A minibinder for the Holliday junction resolvase RuvC

The starting design is a 73-residue minibinder that rests its first helix and three strands against RuvC from Aurantimonadaceae. All structures and binding outcomes described here are computational estimates, and none has been measured.

Target sequence: MRVLALDLATNSGVAIVDGDATIVCTSWPLLDGVRTSGRHAPPLDVRHVLAVQSLRNRLKRLIAIHRPDVVAVEREFGRGVGSRLLVALYTAGQEAAYDAGLPCLGVRLGDWRKHVHGSAGWTTDRYKDEAMRLVPDAPDADAAEATLIARYVSQTARSTPADAPSAKR

Starting design: MSEEMKELNAKVDEFVETLEGKTQSEKLKLVKEFIESQGYTVLSANFVAPDVISFQLDIDGDVIVLGVVVGEE

Folding the sequences together gives this model.
Amino acid sequence: MRVLALDLATNSGVAIVDGDATIVCTSWPLLDGVRTSGRHAPPLDVRHVLAVQSLRNRLKRLIAIHRPDVVAVEREFGRGVGSRLLVALYTAGQEAAYDAGLPCLGVRLGDWRKHVHGSAGWTTDRYKDEAMRLVPDAPDADAAEATLIARYVSQTARSTPADAPSAKR
Amino acid sequence: MSEEMKELNAKVDEFVETLEGKTQSEKLKLVKEFIESQGYTVLSANFVAPDVISFQLDIDGDVIVLGVVVGEE
């Protein structure tokens, strides 16, 4: 089973694993060509649109190239303006999966961290440091954590029945 | 932002200043052609606001987005 895992943010963690093989381990700065200050910077609301468009095109290409069997997206749960962008990115990830005819799994932050690390109560820095230790070839912690999410889904999907009846509604 | 993208943005901004008086359709076409003339492949180009064009470029297999602020008609 080939799993595409996404930790969606302005710097998105992206990984593809197939069994024990890591096919993709990278991160995407979604606004890497867009200015954020000065007279030539688009407004904040427009920058949010640009981030969503960047993600859509990146995902469309990645899915077409690698043909994963399932897309796993870390669930966003937050509040405020930044939370609205993260919810929009999460929805765009679901859209990309469904457009390709793929199932999309929401992965809770605490669930995968408890499975991988044995704890959901560490500091952010400790989680990132441990991710880099477990995935030393990752270019950054966001890529490393996406790889751990992909491994988590790959491992739990093999041990759990895939046809949950809740999709009927 | 990479130094390459900073340089491209600066060149594009300079070019946009030559487009005063053009229609928004003309601006999109001309800015797209300018970006292509600099050696980039444009995957998509569209307005996302009355005065902002979204360009998505293919750079070595990656998708890079530009948000180019142009004047209104």

The binder's helix runs beside a target loop, where binder Asp13 and Glu17 form salt bridges with target Arg35 and Arg39. The strands lie across a target helix, with binder Val48, Val52, Val65 and Val69 covering a nonpolar patch of target Pro42, Val46, Val49 and Leu50. Farther along, binder Ser54, Gln56 and Asp58 pair with target Gln53, Asn57 and Arg61. Every substitution is made in the binder, on the best design so far, called the baseline.

1. What does I64V do, shortening a third-strand isoleucine that only grazes target Gly33 and Arg58? Prediction: The design scores level with the baseline, which stays. Valine makes the same faint contacts, so the missing methyl group probably matters little. Elsewhere, binder Glu17 loses its salt bridge to target Arg39 without evident cost.

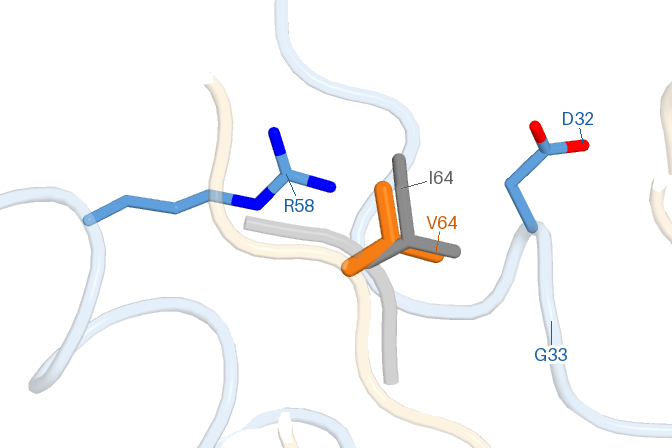
I64V beside target Asp32, Gly33 and Arg58, with the old side chain gray, the new one orange and target residues blue. In every panel, a dashed line is a polar contact in that particular model; the discussion ignores those that don't recur across predictions.

2. How do A49Y and L66F fare together, when first-strand Ala49 brushes target Val46 and third-strand Leu66 brushes target Gly33, Val34 and Leu50? Prediction: The modelled interaction gets weaker, and both are dropped. Tyr49 adds no firm contact. Phe66 settles against target Gly33, while binder Met1 and Asn9 lose their hold on that glycine. This rearrangement may outweigh new contacts with target Asp32 and Val46, but neither substitution can be singled out.

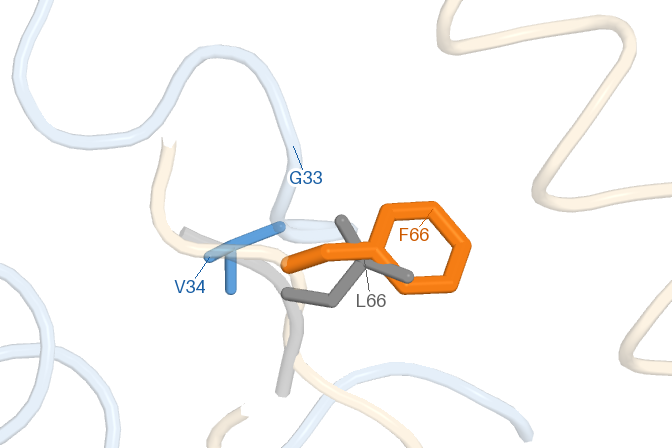
L66F with target Gly33 and Val34.

3. What follows from M5K, which puts a charge where a helix methionine rests on target Gly33? Prediction: Computed binding is essentially unchanged, and Met5 stays. Lys5 forms a salt bridge with target Asp32 in place of the glycine contact. The trade may be even because water competes for exposed charges.

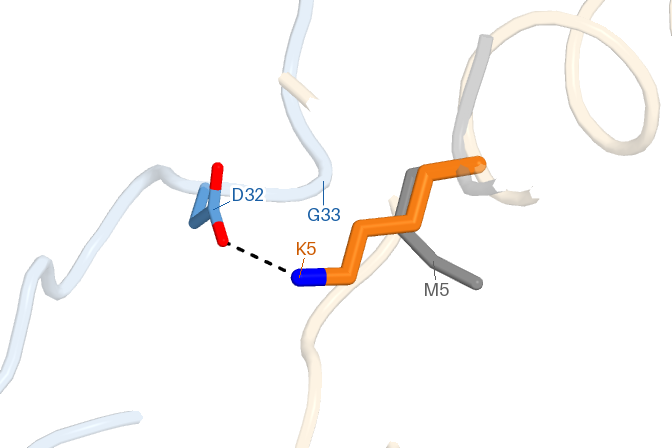
M5K with target Asp32 and Gly33.

4. Third-strand Val65 lies against target Leu50 and Ser54 and shares a backbone hydrogen bond with target Gly33. What does V65M do? Prediction: The design is about as likely to bind, by the model, and is not kept. Methionine preserves those contacts and also reaches target Val34 and Gln53. The cost of ordering a flexible side chain may cancel the extra packing.

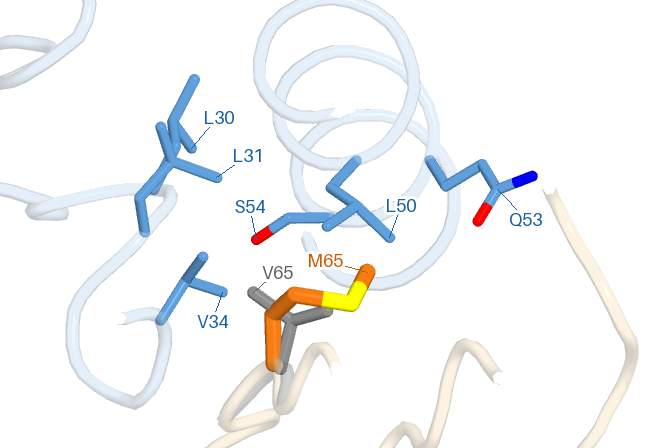
V65M with target Val34, Leu50, Gln53 and Ser54.

5. Does L43H matter, at a first-strand leucine that skims target Arg61? Prediction: Modelled binding holds steady, and the baseline stands. His43 makes no lasting target contact, which suggests a position on the fringe of the interface.

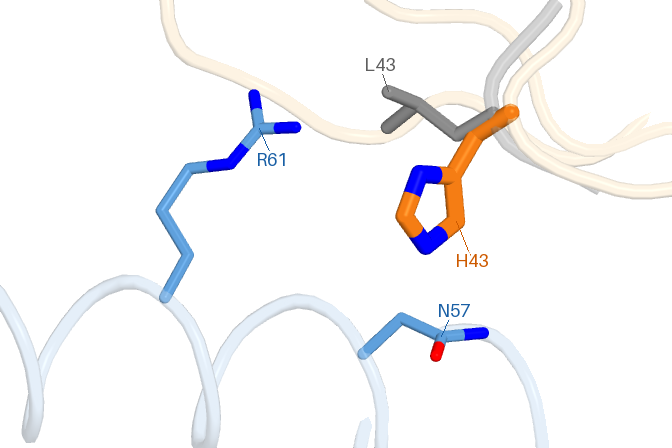
L43H with target Asn57 and Arg61.

6. What about N46T, on the same strand, where asparagine lightly touches target Gln53? Prediction: The design scores about the same as the baseline and is set aside. Threonine generally suits strands, but it finds no steady partner here, and the original contact probably contributes little.

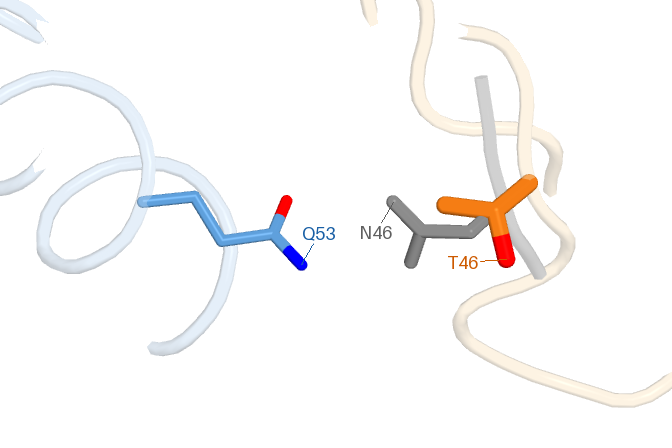
N46T with target Gln53.

7. Third-strand Val63 sits against target Asn57 and Arg61, with its backbone hydrogen-bonded to target Arg58. What does V63I do? Prediction: It is predicted to strengthen binding and enters the baseline. Ile63 keeps these contacts and also presses against Arg58. Its extra methyl group probably reaches the nonpolar stem of that arginine, while its branched shape still suits a strand.

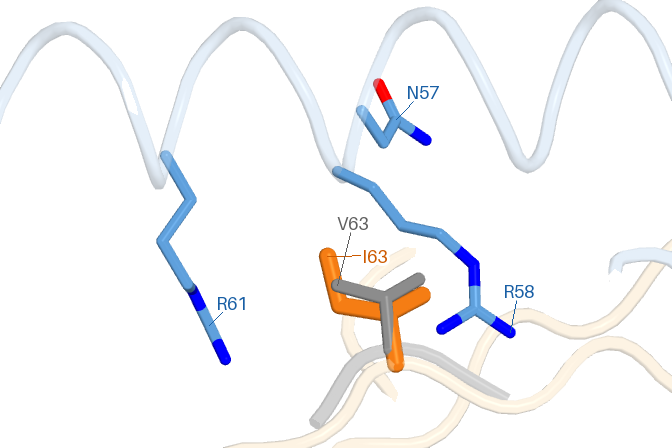
V63I with target Asn57, Arg58 and Arg61.

8. How does V48L with I63F fare, enlarging both the first-strand valine on target Val49 and the isoleucine on target Asn57, Arg58 and Arg61? Prediction: This is a poorer predicted binder, and neither substitution is kept. Leu48 spreads onto target Val46 and Leu50, but Phe63 stops packing against Arg58, and binder Val65 loses its backbone bond to target Gly33. Added bulk at either position may shift the sheet.

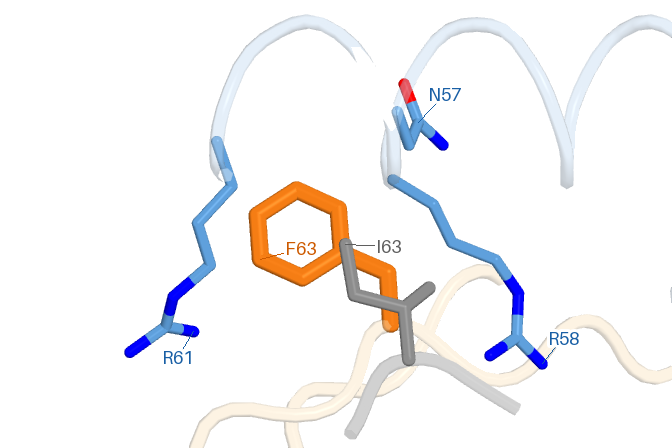
I63F with target Asn57, Arg58 and Arg61.

9. What does L66F do alone, replacing the leucine that grazes target Gly33, Val34 and Leu50? Prediction: The design scores below the baseline and is dropped. As in design 2, Phe66 meets target Gly33, binder Met1 and Asn9 lose their contacts there, and binder Ser2 and Met5 engage target Asp32. The ring appears to reseat the helix, unfavorably in this sequence.

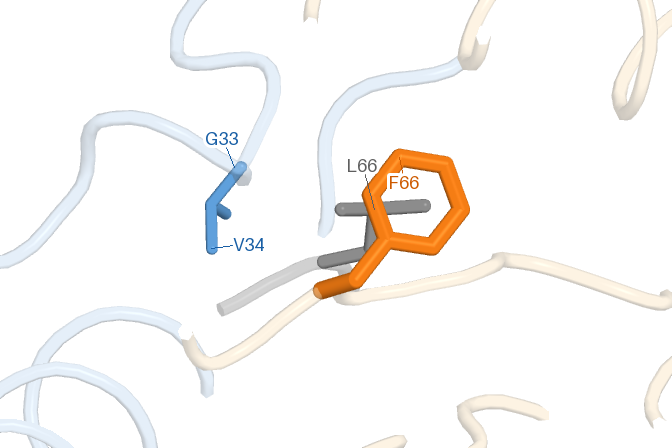
L66F with target Gly33 and Val34.

10. What comes of V48T with G67P, when Val48 rests on target Val49 and third-strand Gly67 lies just within reach of target Gly33, Val34, His40, Pro42 and Leu50? Prediction: The modelled interaction gets far weaker, and the baseline stays. No reliable placement emerges, so new contacts cannot be read. Proline lacks a backbone NH and may disrupt the strand, while threonine brings a hydroxyl to a nonpolar patch. Either could contribute.

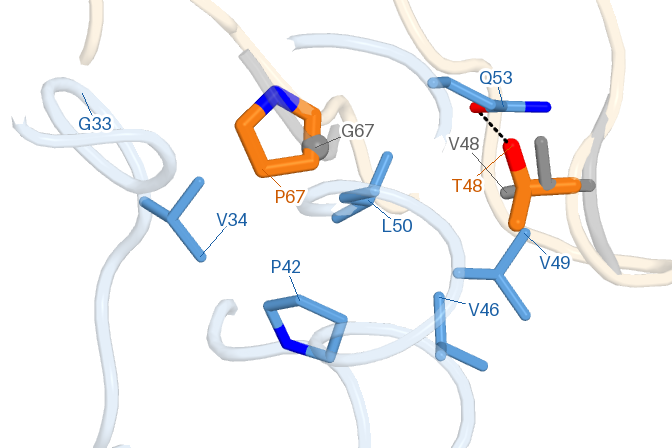
V48T and G67P with target Gly33, Val34, Pro42, Val46, Val49 and Leu50.

11. What do E3K and A10D do, at helix positions with no steady target contact? Prediction: The design is more likely to bind, by the model, and both join Ile63 in the baseline. Asp10 forms a salt bridge with target Arg35, and binder Asn9 gains a backbone hydrogen bond to the same arginine. Lys3 has no steady partner. More negative charge beside Arg35 is a plausible reason, although neither substitution is tested alone.

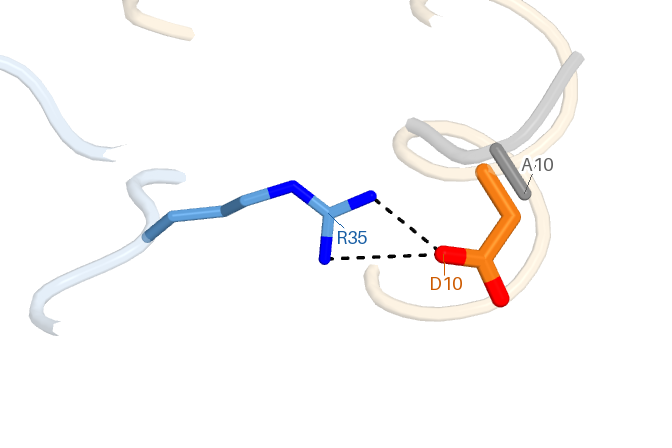
A10D with target Arg35.

12. Second-strand Val52 covers target Pro42 and Val46, while Ile64 skims target Gly33 and Arg58. How do V52Y and I64Y fare? Prediction: The pair scores far below the baseline and is discarded. Tyr52 adds target Leu50 to its contacts, and Tyr64 remains marginal. Binder Val69 leaves target Pro42, and binder Asn9 loses its bond to target Arg35. One or both rings may be too large for the original fit.

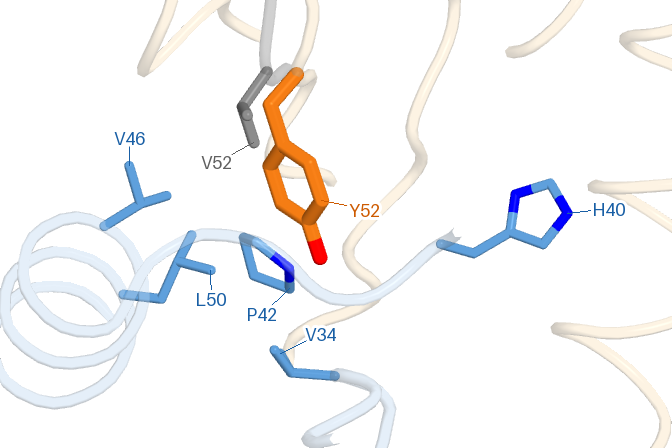
V52Y with target Pro42, Val46 and Leu50.

13. In the helix, Asn9 hydrogen-bonds to target Gly33 and Arg35, and Glu17 pairs with target Arg39. What follows from N9V and E17Q? Prediction: Expected binding hardly moves, and the baseline is retained. Val9 lies against Gly33 and Arg35, while Gln17 gives up the salt bridge and merely brushes target His40. Those polar contacts may be dispensable, or offset by gains such as a backbone bond from binder Gly67 to target Gly33.

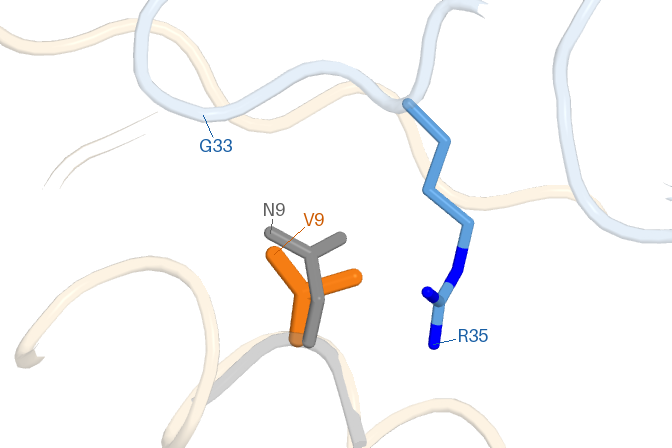
N9V with target Gly33 and Arg35.

14. What does G61Q do to a loop glycine whose backbone hydrogen-bonds to target Arg61? Prediction: The design is a comparable predicted binder, and glycine stays. Gln61 only grazes the arginine, while binder Asp62 gains a salt bridge with target Arg58. The loss and gain may balance.

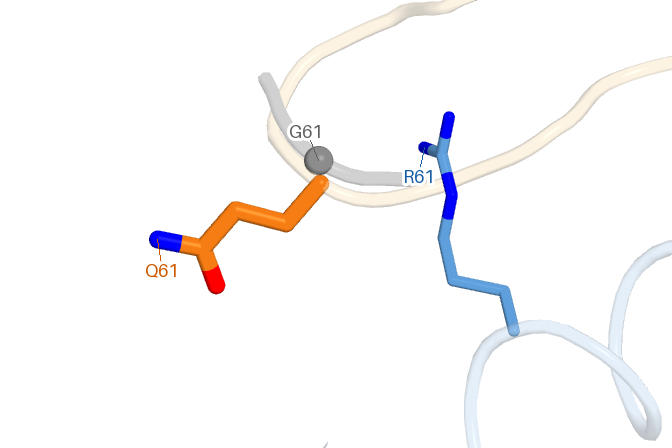
G61Q with target Arg61.

15. How does L66E fare, placing an acid where leucine lightly touches target Gly33, Val34 and Leu50? Prediction: It is predicted to weaken binding and is not kept. Glu66 skims Gly33 and finds no charged target partner, while binder Asn9 loses contacts with target Gly33 and Arg35. An unpaired charge probably sits poorly in these nonpolar surroundings.

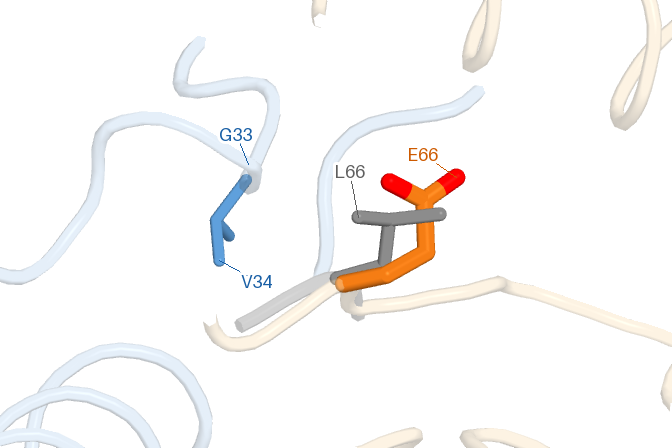
L66E with target Gly33 and Val34.

16. Val65 rests on target Leu50 and Ser54 and bonds to target Gly33, which neighboring Leu66 brushes. What do V65T and L66F do together? Prediction: The modelled interaction gets stronger, and both enter the baseline. Thr65 keeps the packing and hydrogen-bonds to the backbone of target Ser54. Phe66 lies against Gly33, whose backbone partner switches from binder position 65 to Gly67. Since L66F alone scores lower on an earlier baseline, threonine's valine-like shape and added hydroxyl may make the difference. However, V65T is not tested alone, and Lys3 and Asp10 are now present too.

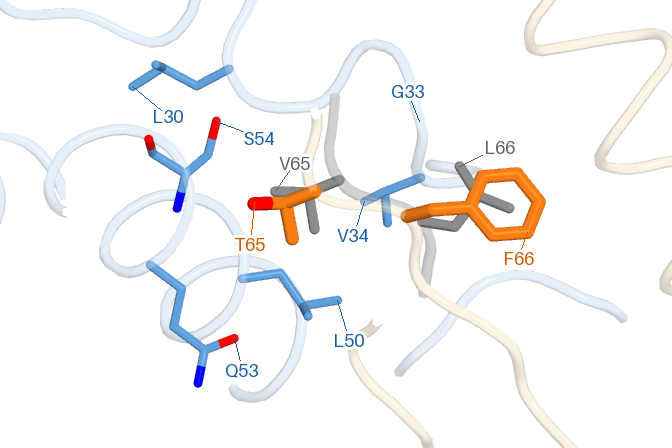
V65T and L66F with target Gly33, Val34, Leu50 and Ser54.

17. What does Q56E do to the second-strand glutamine that lies against target Asn57 and hydrogen-bonds to it? Prediction: The design is less likely to bind, by the model, so Gln56 stays. Glu56 makes the same contacts, which therefore do not explain the result. Partly burying a charge may be costly, and binder Thr65 also loses its bond to target Ser54.

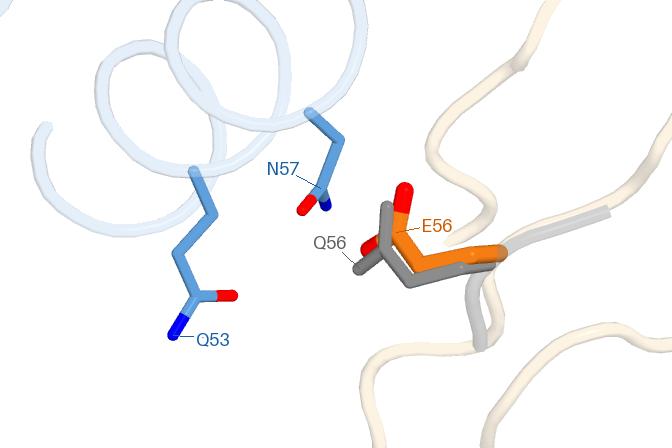
Q56E with target Gln53 and Asn57.

18. What comes of N9Y with D62K, when Asn9 now rests on target Arg35 and third-strand Asp62 grazes target Arg61? Prediction: This is a far poorer predicted binder, and the baseline stands. Tyr9 touches Arg35 and bonds to target Gly33, but binder Ser2 and Met5 let go of target Asp32. Lys62 has no steady contact. The ring may displace the helix, or the target's arginines may repel the lysine, and these effects cannot be separated.

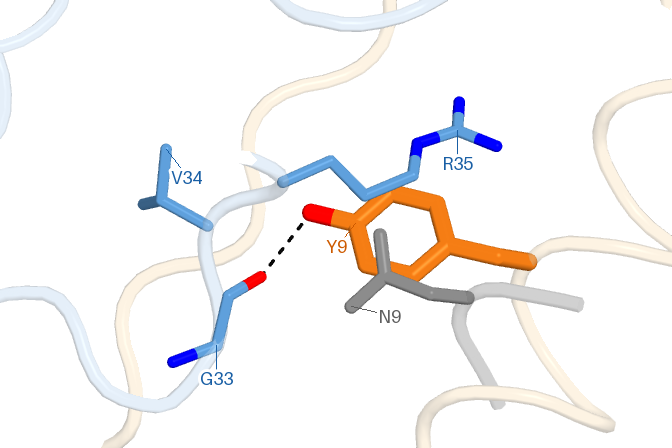
N9Y with target Gly33, Val34 and Arg35.

The best overall is design 16, carrying E3K, A10D, V63I, V65T and L66F. It is a far better predicted binder than the starting design, and its interface is modelled with confidence.

Final design: MSKEMKELNDKVDEFVETLEGKTQSEKLKLVKEFIESQGYTVLSANFVAPDVISFQLDIDGDIITFGVVVGEE

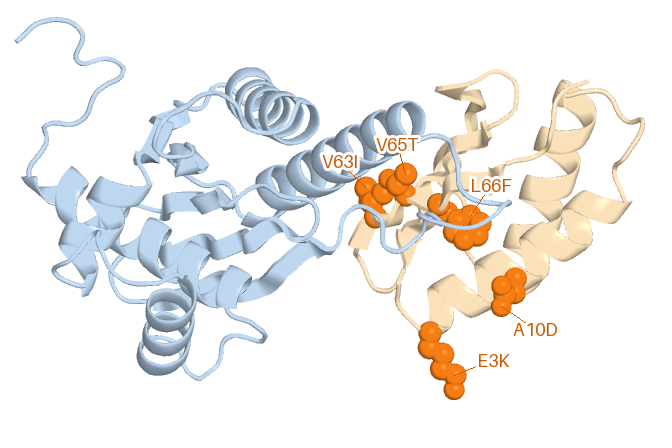
The final complex, with the target pale blue, the binder pale orange and side chains that differ from the start as orange spheres.

The predictions favor a binder that matches three neighboring surfaces. Along the target loop, they favor acids at binder positions 10 and 13 around target Arg35, with Ser2 and Met5 meeting target Asp32 and the Gly67 backbone pairing with target Gly33. The salt bridge from binder Glu17 appears less important. Over the nonpolar patch, they favor compact side chains: binder Val48, Ala49, Val52 and Val69, with Thr65 and Phe66 taken as a pair. On the polar stretch of the target helix, they favor neutral hydrogen-bonding groups at binder positions 54 and 56, an acid at 58 facing target Arg61, and isoleucine at 63.

The predictions disfavor glutamate at binder position 56 or 66, and Phe66 introduced alone. Aromatic rings at 9, 49, 52, 63 or 64, leucine or threonine at 48, lysine at 62 and proline at 67 also call for caution, although each appears only alongside another substitution. Extra contacts from a larger side chain are no guarantee of better predicted binding, especially when contacts elsewhere give way.